Designing an antibody Fv against a TfoX N-terminal domain protein

The target was a TfoX N-terminal domain-containing protein from Bacillaceae, and the sequence used may represent one domain of it. The site was a largely helical surface with adjoining loops, mixing hydrophobic and charged side chains.

Target sequence: MEGTIERFESLRTELINHYEATKGSIFGHKGLKVQGKVFVFYNEPNIVVKLKSDDVVRALKLNGAKNFDPMGGKPMREWVEIPYGDHQQWFEYSLKGMAYVKSLLKK

Starting Fv: VH: QVQLVQSGAEVKKPGASVKVSCKASGYTFTDSLMHWVRQAPGQGLEWMGEISPKFGYANYNEKFKSRVTMTRDTSTSTVYMELSSLRSEDTAVYYCARSEKKGKKMLWGQGTTVTVSS VL: DIQMTQSPSSLSASVGDRVTITCRASQGILSRLAWYQQKPGKAPKLLIYSASSLATGVPSRFSGSGSGTDFTFTISSLQPEDIATYYCQQRYDLIRTFGQGTKLEIK

The predicted pose of the binder on its target:
Amino acid sequence: MEGTIERFESLRTELINHYEATKGSIFGHKGLKVQGKVFVFYNEPNIVVKLKSDDVVRALKLNGAKNFDPMGGKPMREWVEIPYGDHQQWFEYSLKGMAYVKSLLKK
Amino acid sequence: QVQLVQSGAEVKKPGASVKVSCKASGYTFTDSLMHWVRQAPGQGLEWMGEISPKFGYANYNEKFKSRVTMTRDTSTSTVYMELSSLRSEDTAVYYCARSEKKGKKMLWGQGTTVTVSS
Amino acid sequence: DIQMTQSPSSLSASVGDRVTITCRASQGILSRLAWYQQKPGKAPKLLIYSASSLATGVPSRFSGSGSGTDFTFTISSLQPEDIATYYCQQRYDLIRTFGQGTKLEIK
């Protein structure tokens, strides 16, 4: 049975090999970058992904998903923490995050 | 050795659906993306979408998104493309194509002719 | 979607000629461009990826250049077997798009 980190590494490999993602890190967490900017990282046992507003609304409907709140009390509006219980959706939202972050860089 | 073998030609009436299969062999099915590309007679190439066989997730060209479904079966190493509500302008050759790591190599199926006529 | 415009739409040349085809993207795509060759009744064949990298087994008379929005495909000395339609494809966006094609004929 695939563990939480192994599930993240699997999607990491796919995004690097077949999309334009590169290895990265943020706050000491393993992550992925697109054109030098982080769009998703692993926060055991969850992922945290940067999403545009309509994708945030959809992702927050997933069971246990919440805005990322590293300081405890001021959630980050564009970053959604998605638990392992929703791991079937991790790849989809990681792709959406990559596209969103990439769109910000063109400006 | 490495092959993509597509299902045979189809003749359909307007309003029907078609499901084209693409069976992969000679490589690890989940290590590559699978694309679908069509070509109407005398026309250029049109990218319809792609599926990740590892994750079963597809990205679709917006033109087809309401009518196309791409799926895969890892136990038979087969991807499927189903196009519904067929119109005469859907008459085309439909290709599956495998992209390797970083898109450095492409392998194409033989093509499946779909003819939509009344 | 990113529009890809090829020029010319058709071209006649003699064996031994230098042939040049251009492809323009409606927005910047970095170097994420591929060139394909298609002979009548056959599936396309990848010639060039990443704007300038030759695919395995492709003769050195084929080359590509460019970045951003403007790309060039060159056949340095046209051979009889190079009669085909040529397509560019952007690989920058998740939604891939092909150019309209350039039909190459022998005079």

All structures and outcomes here were computed by a structure prediction model, and no binding was measured experimentally. Numbering is sequential along each chain and follows no antibody scheme. Antibody residues are marked heavy-chain or light-chain, and all others belong to the target. Each variant was compared with its parent, the best design up to that point.

In the starting model, heavy-chain S52, F55 and Y57 in CDR-H2 lay against the helices bearing target E14 and F91. Heavy-chain L33 covered target H18 and Y19, while CDR-H3 met target I16 and N17. Light-chain R32 formed a salt bridge with target E20, and light-chain Y92 reached target Q35 and K102.

Heavy-chain S52→R and N59→Y with light-chain D93→E were strongly disfavored by the calculation. No reliable complex emerged. The serine had hydrogen-bonded to target E14 and rested against F91, a space that may be too tight for arginine, although any of the three mutations could have contributed.

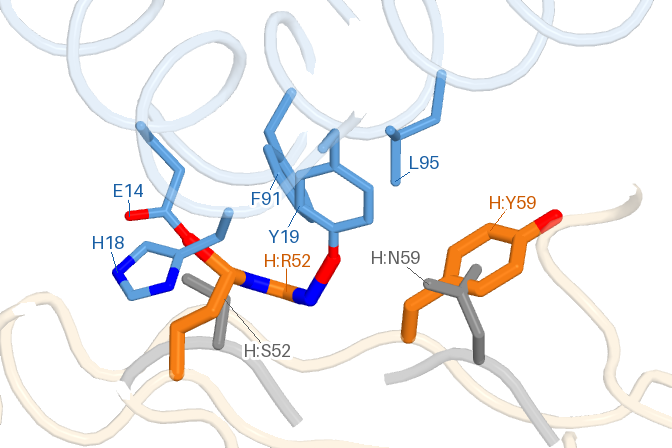
Heavy-chain S52→R and N59→Y near target E14, Y19, F91 and L95, with old side chains gray, new ones orange and target residues blue. Each close-up shows one of several predicted models, with close polar atoms joined by dashes; a bond that most other predictions lack is treated as absent in the text.

Heavy-chain F55→L and A58→Y outperformed the parent in silico. The phenylalanine had spread across target S10, L11, E14 and F91, whereas leucine lay against E14 and made a backbone hydrogen bond to H87. The new tyrosine added packing and a backbone hydrogen bond at target Q88, where alanine had offered no lasting contact. Heavy-chain Y57 moved from target E92 and L95 toward L11, E14 and H87, suggesting that the loop had reseated. Both mutations were carried forward.

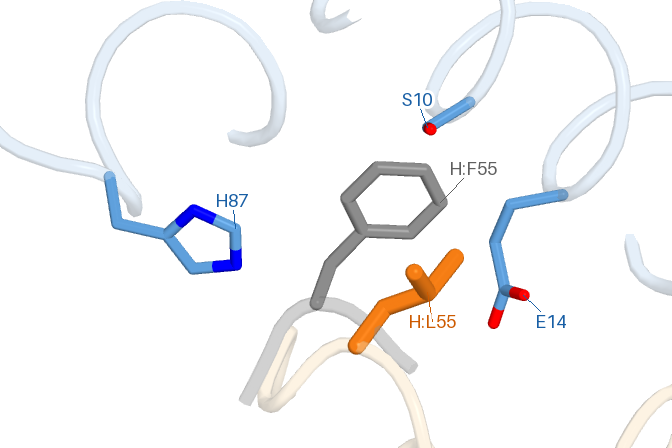
Heavy-chain F55→L near target S10, E14 and H87, with the old binder superimposed on the new pose.

Heavy-chain S52→T and E100→D with light-chain D93→S were favored by the calculation. The heavy-chain serine had by now only grazed target E14, while threonine, with its extra methyl group, packed against H18. The other two mutations removed marginal contacts with target H18 and K102. Heavy-chain K101 left target N17 to hydrogen-bond with the backbone of I16 and Y19. These gains apparently outweighed the loss of the bond from light-chain Y92 to target Q35 and the approach of light-chain R32 to the like-charged target K102. All three mutations entered the parent, their separate effects unknown.

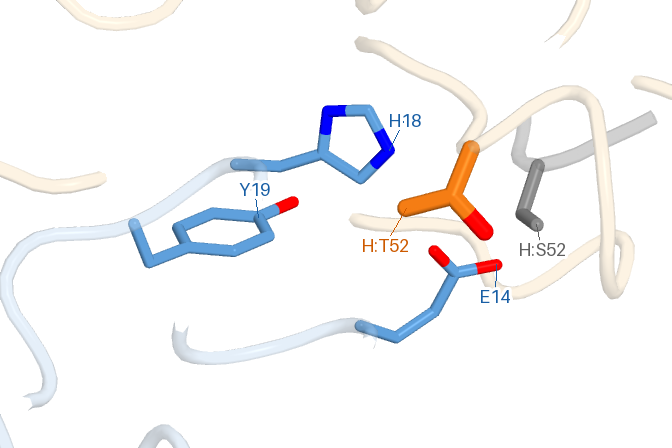
Heavy-chain S52→T beside target E14, H18 and Y19.

Heavy-chain K54→R with light-chain I95→T performed about level with the parent in silico. Arginine turned a faint contact with target E14 into packing and a salt bridge, while the light-chain position made no steady contact either way. Heavy-chain K101 lost its bond to the backbone of target Y19, perhaps offsetting the gain. The parent was kept.

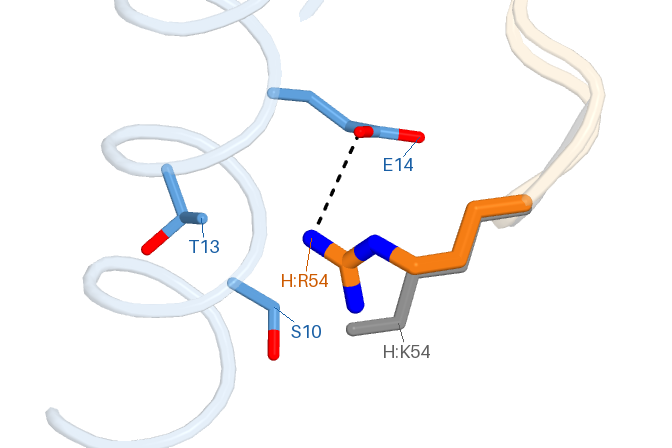
Heavy-chain K54→R beside target S10, T13 and E14.

Heavy-chain Y57→T with light-chain L94→K underperformed severely in silico, and the Fv could not be placed with confidence. The tyrosine had covered target L11, E14, H87 and F91, and the leucine had touched Y19 and L95. Threonine probably could not fill the ring's space, and lysine brought a charge to a hydrophobic patch.

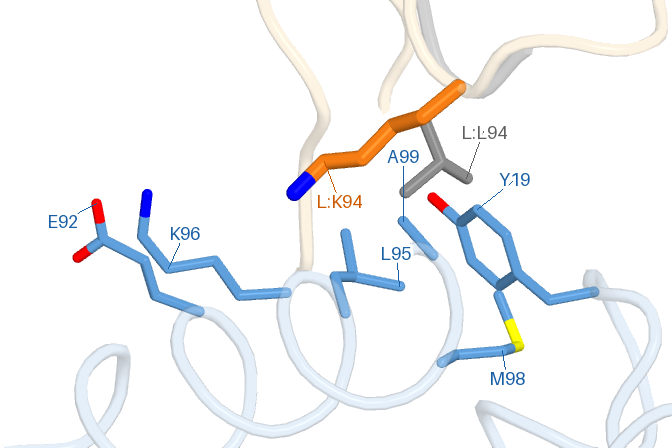
Light-chain L94→K near target Y19, L95 and M98, with the variant overlaid on the parent's pose.

Heavy-chain L55→Y and Y57→I with light-chain R32→Q were heavily disfavored by the calculation. The Fv adopted a different pose. The two heavy-chain positions left target E14 and H87 for E6, R7, E9 and S10, and the glutamine lay against Y19 and L95, whereas arginine had paired with E20. New contacts evidently need not make up for those abandoned.

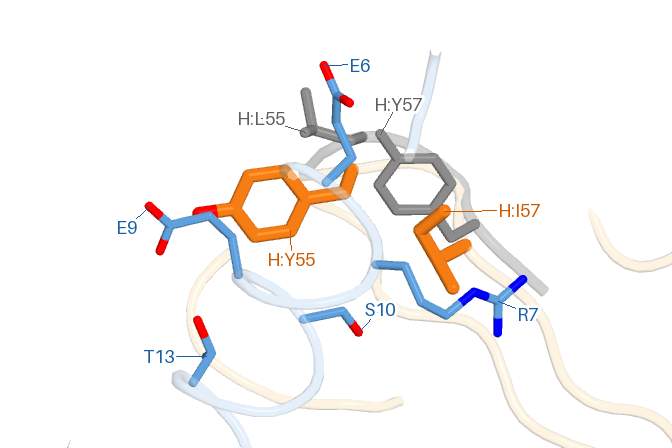
Heavy-chain Y57→I and L55→Y near target E6, R7, E9 and S10, with the old binder superimposed on the new pose.

Heavy-chain T52→S, L55→F and Y58→A underperformed by a wide margin in silico. They restored the starting CDR-H2, and the pose shifted as its old contacts returned. Serine bonded to target E14, phenylalanine covered L11 and F91, and heavy-chain Y57 slid back toward target E92 and L95. The Q88 contacts vanished. This supported the value of the three earlier CDR-H2 mutations as a group.

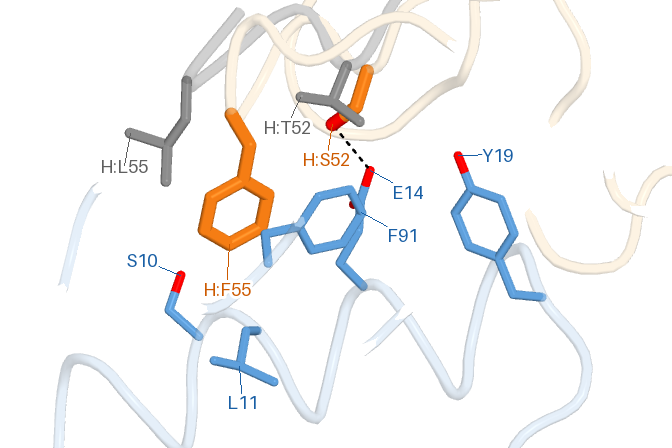
Heavy-chain L55→F and T52→S near target S10, L11, E14 and F91, with the old binder superimposed on the new pose.

Heavy-chain L33→F and T52→I were strongly disfavored by the calculation, which found no dependable pose. Both original residues had rested on target H18, and the leucine also on Y19. Enlarging them together may have crowded these rings.

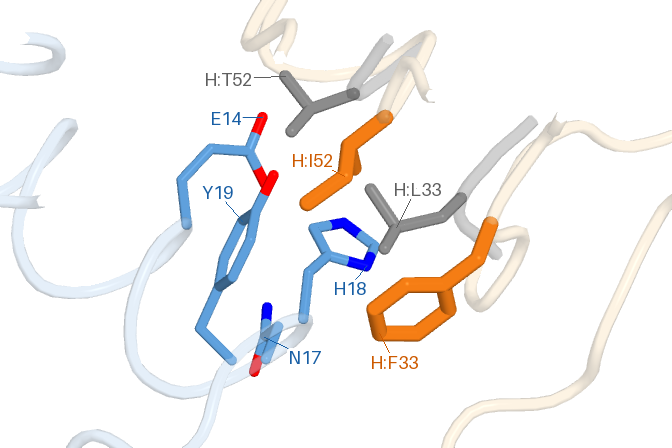
Heavy-chain L33→F and T52→I near target E14, H18 and Y19, with the variant overlaid on the parent's pose.

With heavy-chain T52→R and light-chain L30→R and Y92→F, the design greatly underperformed in silico, and its placement was uncertain. In the parent, the threonine had met target H18, the leucine had brushed Q35 and the tyrosine had lain along K102. Arginine at heavy-chain 52 again looked too bulky, though it had not been tested alone.

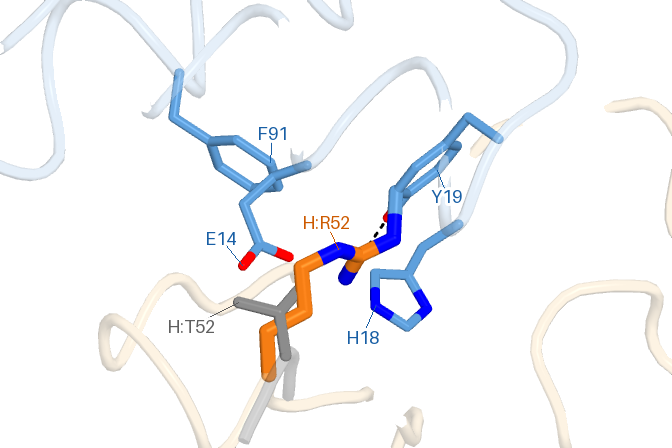
Heavy-chain T52→R beside target E14, H18, Y19 and F91.

Heavy-chain Y58→A with light-chain Y92→D was disfavored by the calculation. Aspartate kept the backbone hydrogen bond to target K102 and replaced aromatic packing with salt bridges to K102 and K106. Alanine, however, lost target Q88, and heavy-chain L55 and Y57 both lost target H87. The added charge pairs apparently did not repay those losses.

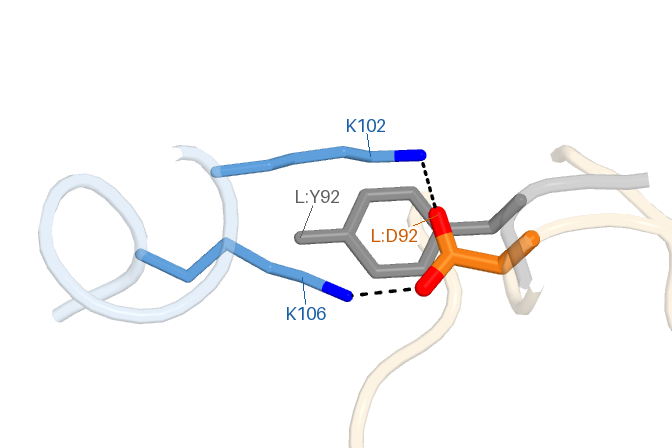
Light-chain Y92→D beside target K102 and K106.

Heavy-chain T52→N and L55→H with light-chain R32→H underperformed badly in silico. No trustworthy complex was available to inspect. More polar side chains may have spoiled the packing against target S10, E14 and H18, and histidine, short and mostly neutral, would be a poor substitute in the salt bridge to E20.

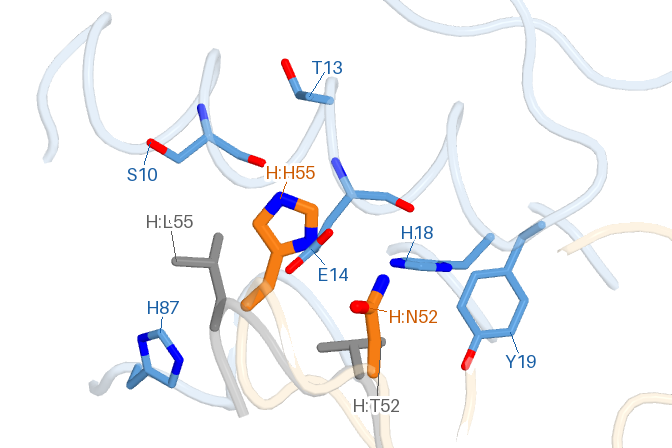
Heavy-chain T52→N and L55→H near target S10, E14, H18 and H87, with the variant overlaid on the parent's pose.

Heavy-chain D31→A and K101→G underperformed the parent in silico. Alanine skimmed target H18 much as aspartate had. Glycine lost the lysine's hydrogen bonds to the backbone of target I16 and Y19 and only grazed N17, which made it the likelier cause.

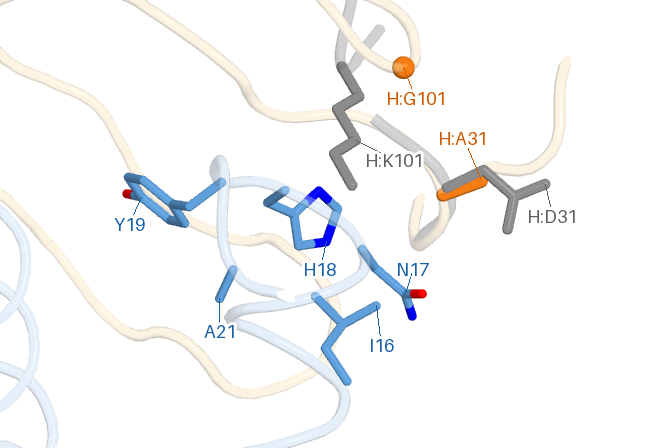
Heavy-chain K101→G and D31→A beside target I16, N17, H18 and Y19.

Heavy-chain T52→V, K54→R and L55→F were disfavored by the calculation. Valine packed against target E14 instead of H18, and arginine gained a salt bridge to E14, but phenylalanine lacked the leucine's backbone hydrogen bonds to E14 and H87. Farther away, heavy-chain L33 lost target Y19, and heavy-chain K102 took over from heavy-chain K101 in bonding to the target backbone. Changes in one loop thus reached its neighbors.

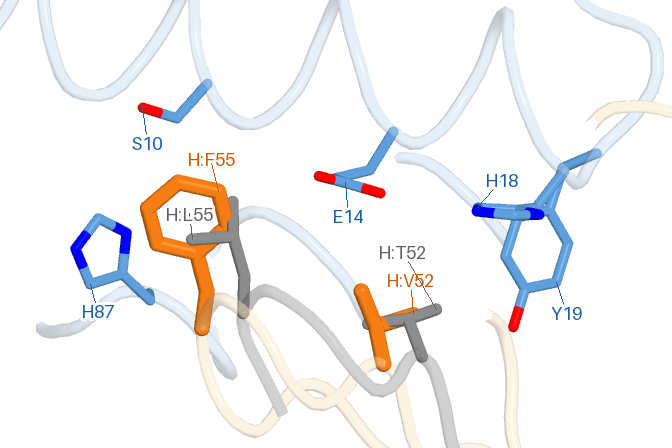
Heavy-chain L55→F and T52→V beside target S10, E14, H18 and H87.

Heavy-chain K54→R with light-chain A55→Q outperformed the parent in silico. Arginine packed against target E14, which lysine had scarcely reached, and heavy-chain K101 gained packing against target H18. The light-chain position had no persistent contact before or after. Since the same arginine had brought no net gain with other partners, the contacts did not fully explain the result. Both mutations were carried forward.

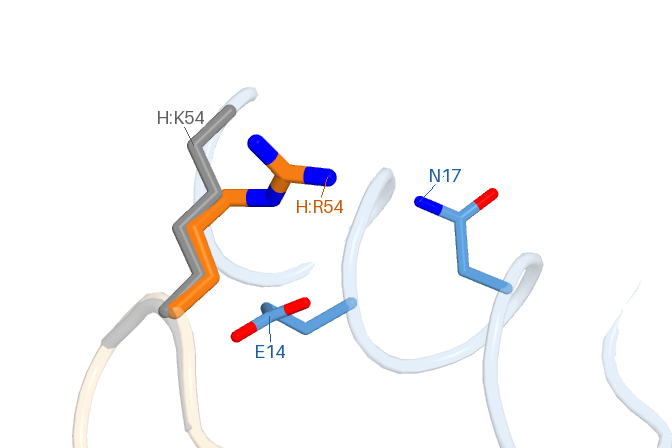
Heavy-chain K54→R beside target E14 and N17.

Heavy-chain D31→Y, Y58→F and K101→R were strongly disfavored by the calculation. The new tyrosine made only glancing contacts, and phenylalanine preserved those with target Q88. Arginine bonded to the backbone of target I16 and A21 instead of I16 and Y19, and heavy-chain K65 in the framework lost a salt bridge to target E92. These modest changes did not clearly account for so large a drop.

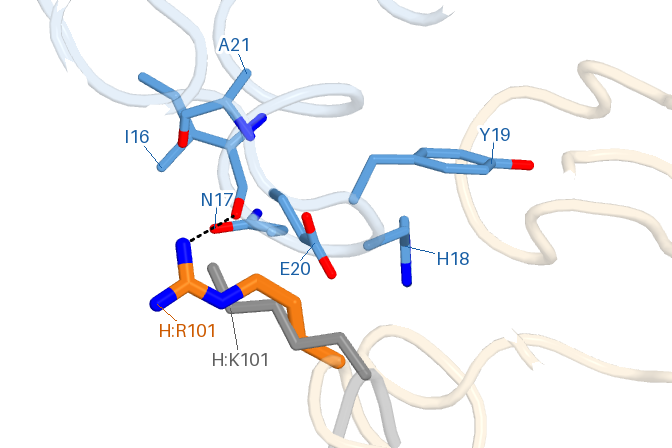
Heavy-chain K101→R beside target I16, H18, Y19 and A21.

Heavy-chain D31→Y and Y57→S underperformed sharply in silico, leaving no credible pose. The aspartate had hardly touched target H18, so the likelier cause was removal of the ring that lay across L11, E14, H87 and F91. Harm from the added tyrosine could not be excluded.

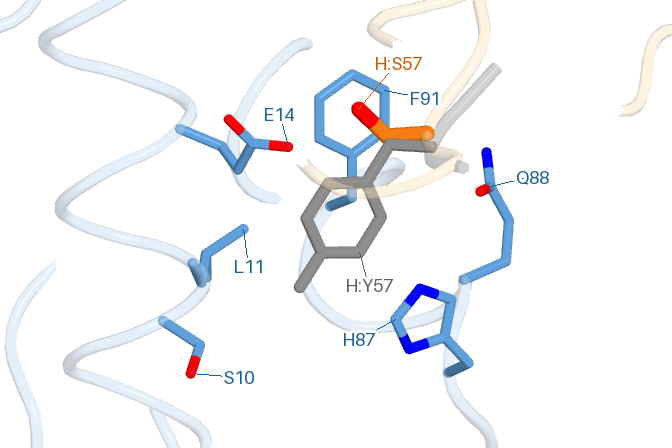
Heavy-chain Y57→S near target L11, E14, H87 and F91, with the variant overlaid on the parent's pose.

Heavy-chain L33→N with light-chain L94→F was heavily disfavored by the calculation, and no convincing complex formed in the model. Asparagine put a polar amide where leucine had covered target H18 and Y19, while phenylalanine may have been too large for the other leucine's place against target L95.

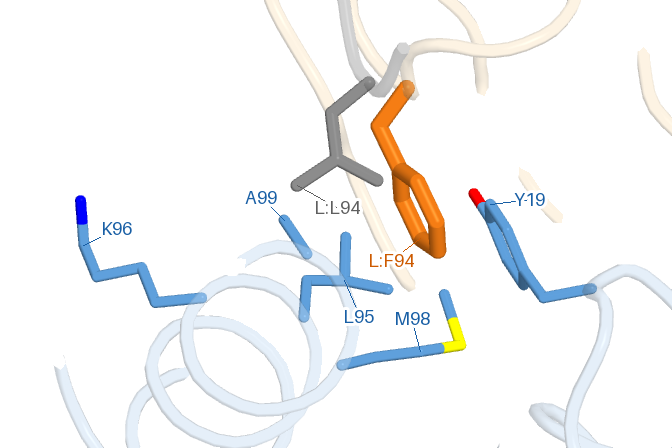
Light-chain L94→F near target Y19, L95 and M98, with the variant overlaid on the parent's pose.

The best design overall carried heavy-chain S52→T, K54→R, F55→L, A58→Y and E100→D, with light-chain A55→Q and D93→S. It far outperformed the starting Fv in silico, and its interface was predicted with confidence.

Final Fv: VH: QVQLVQSGAEVKKPGASVKVSCKASGYTFTDSLMHWVRQAPGQGLEWMGEITPRLGYYNYNEKFKSRVTMTRDTSTSTVYMELSSLRSEDTAVYYCARSDKKGKKMLWGQGTTVTVSS VL: DIQMTQSPSSLSASVGDRVTITCRASQGILSRLAWYQQKPGKAPKLLIYSASSLQTGVPSRFSGSGSGTDFTFTISSLQPEDIATYYCQQRYSLIRTFGQGTKLEIK

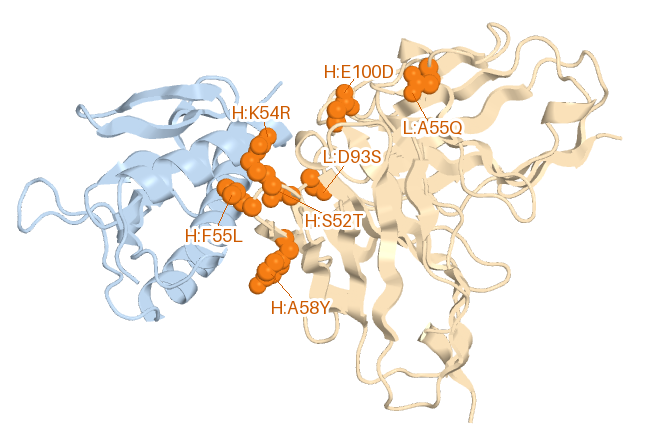
The final complex, with the target pale blue, the binder pale orange and side chains that differ from the start as orange spheres.

The predictions favored an interface built around CDR-H2, although mutations always came in groups and each positional preference remained an inference. Heavy-chain 57 was best served by tyrosine spanning target L11, E14, H87 and F91, flanked by leucine at heavy-chain 55 against target S10 and E14 and an aromatic ring at heavy-chain 58 against target Q88. Heavy-chain 52 suited the small threonine, which in the final model bonded to target E14 and packed against H18. Arginine at heavy-chain 54 fitted beside target E14, with a benefit that depended on context.

Around this core, the predictions favored leucine at heavy-chain 33 over target H18 and Y19, leucine at light-chain 94 against target L95, and lysine at heavy-chain 101 reaching the target backbone. Light-chain R32 paired with target E20, and light-chain Y92 lay along target K102. Heavy-chain E50 and K65, never varied, supplied polar partners for target Y19 and E92. The calculation disfavored variants that put bulk at heavy-chain 52, removed the rings at heavy-chain 57 or 58, exchanged the packing leucines for aromatic or polar residues, or replaced heavy-chain K101 or light-chain R32. It also gave no reason to trade established packing and backbone hydrogen bonds for an extra salt bridge.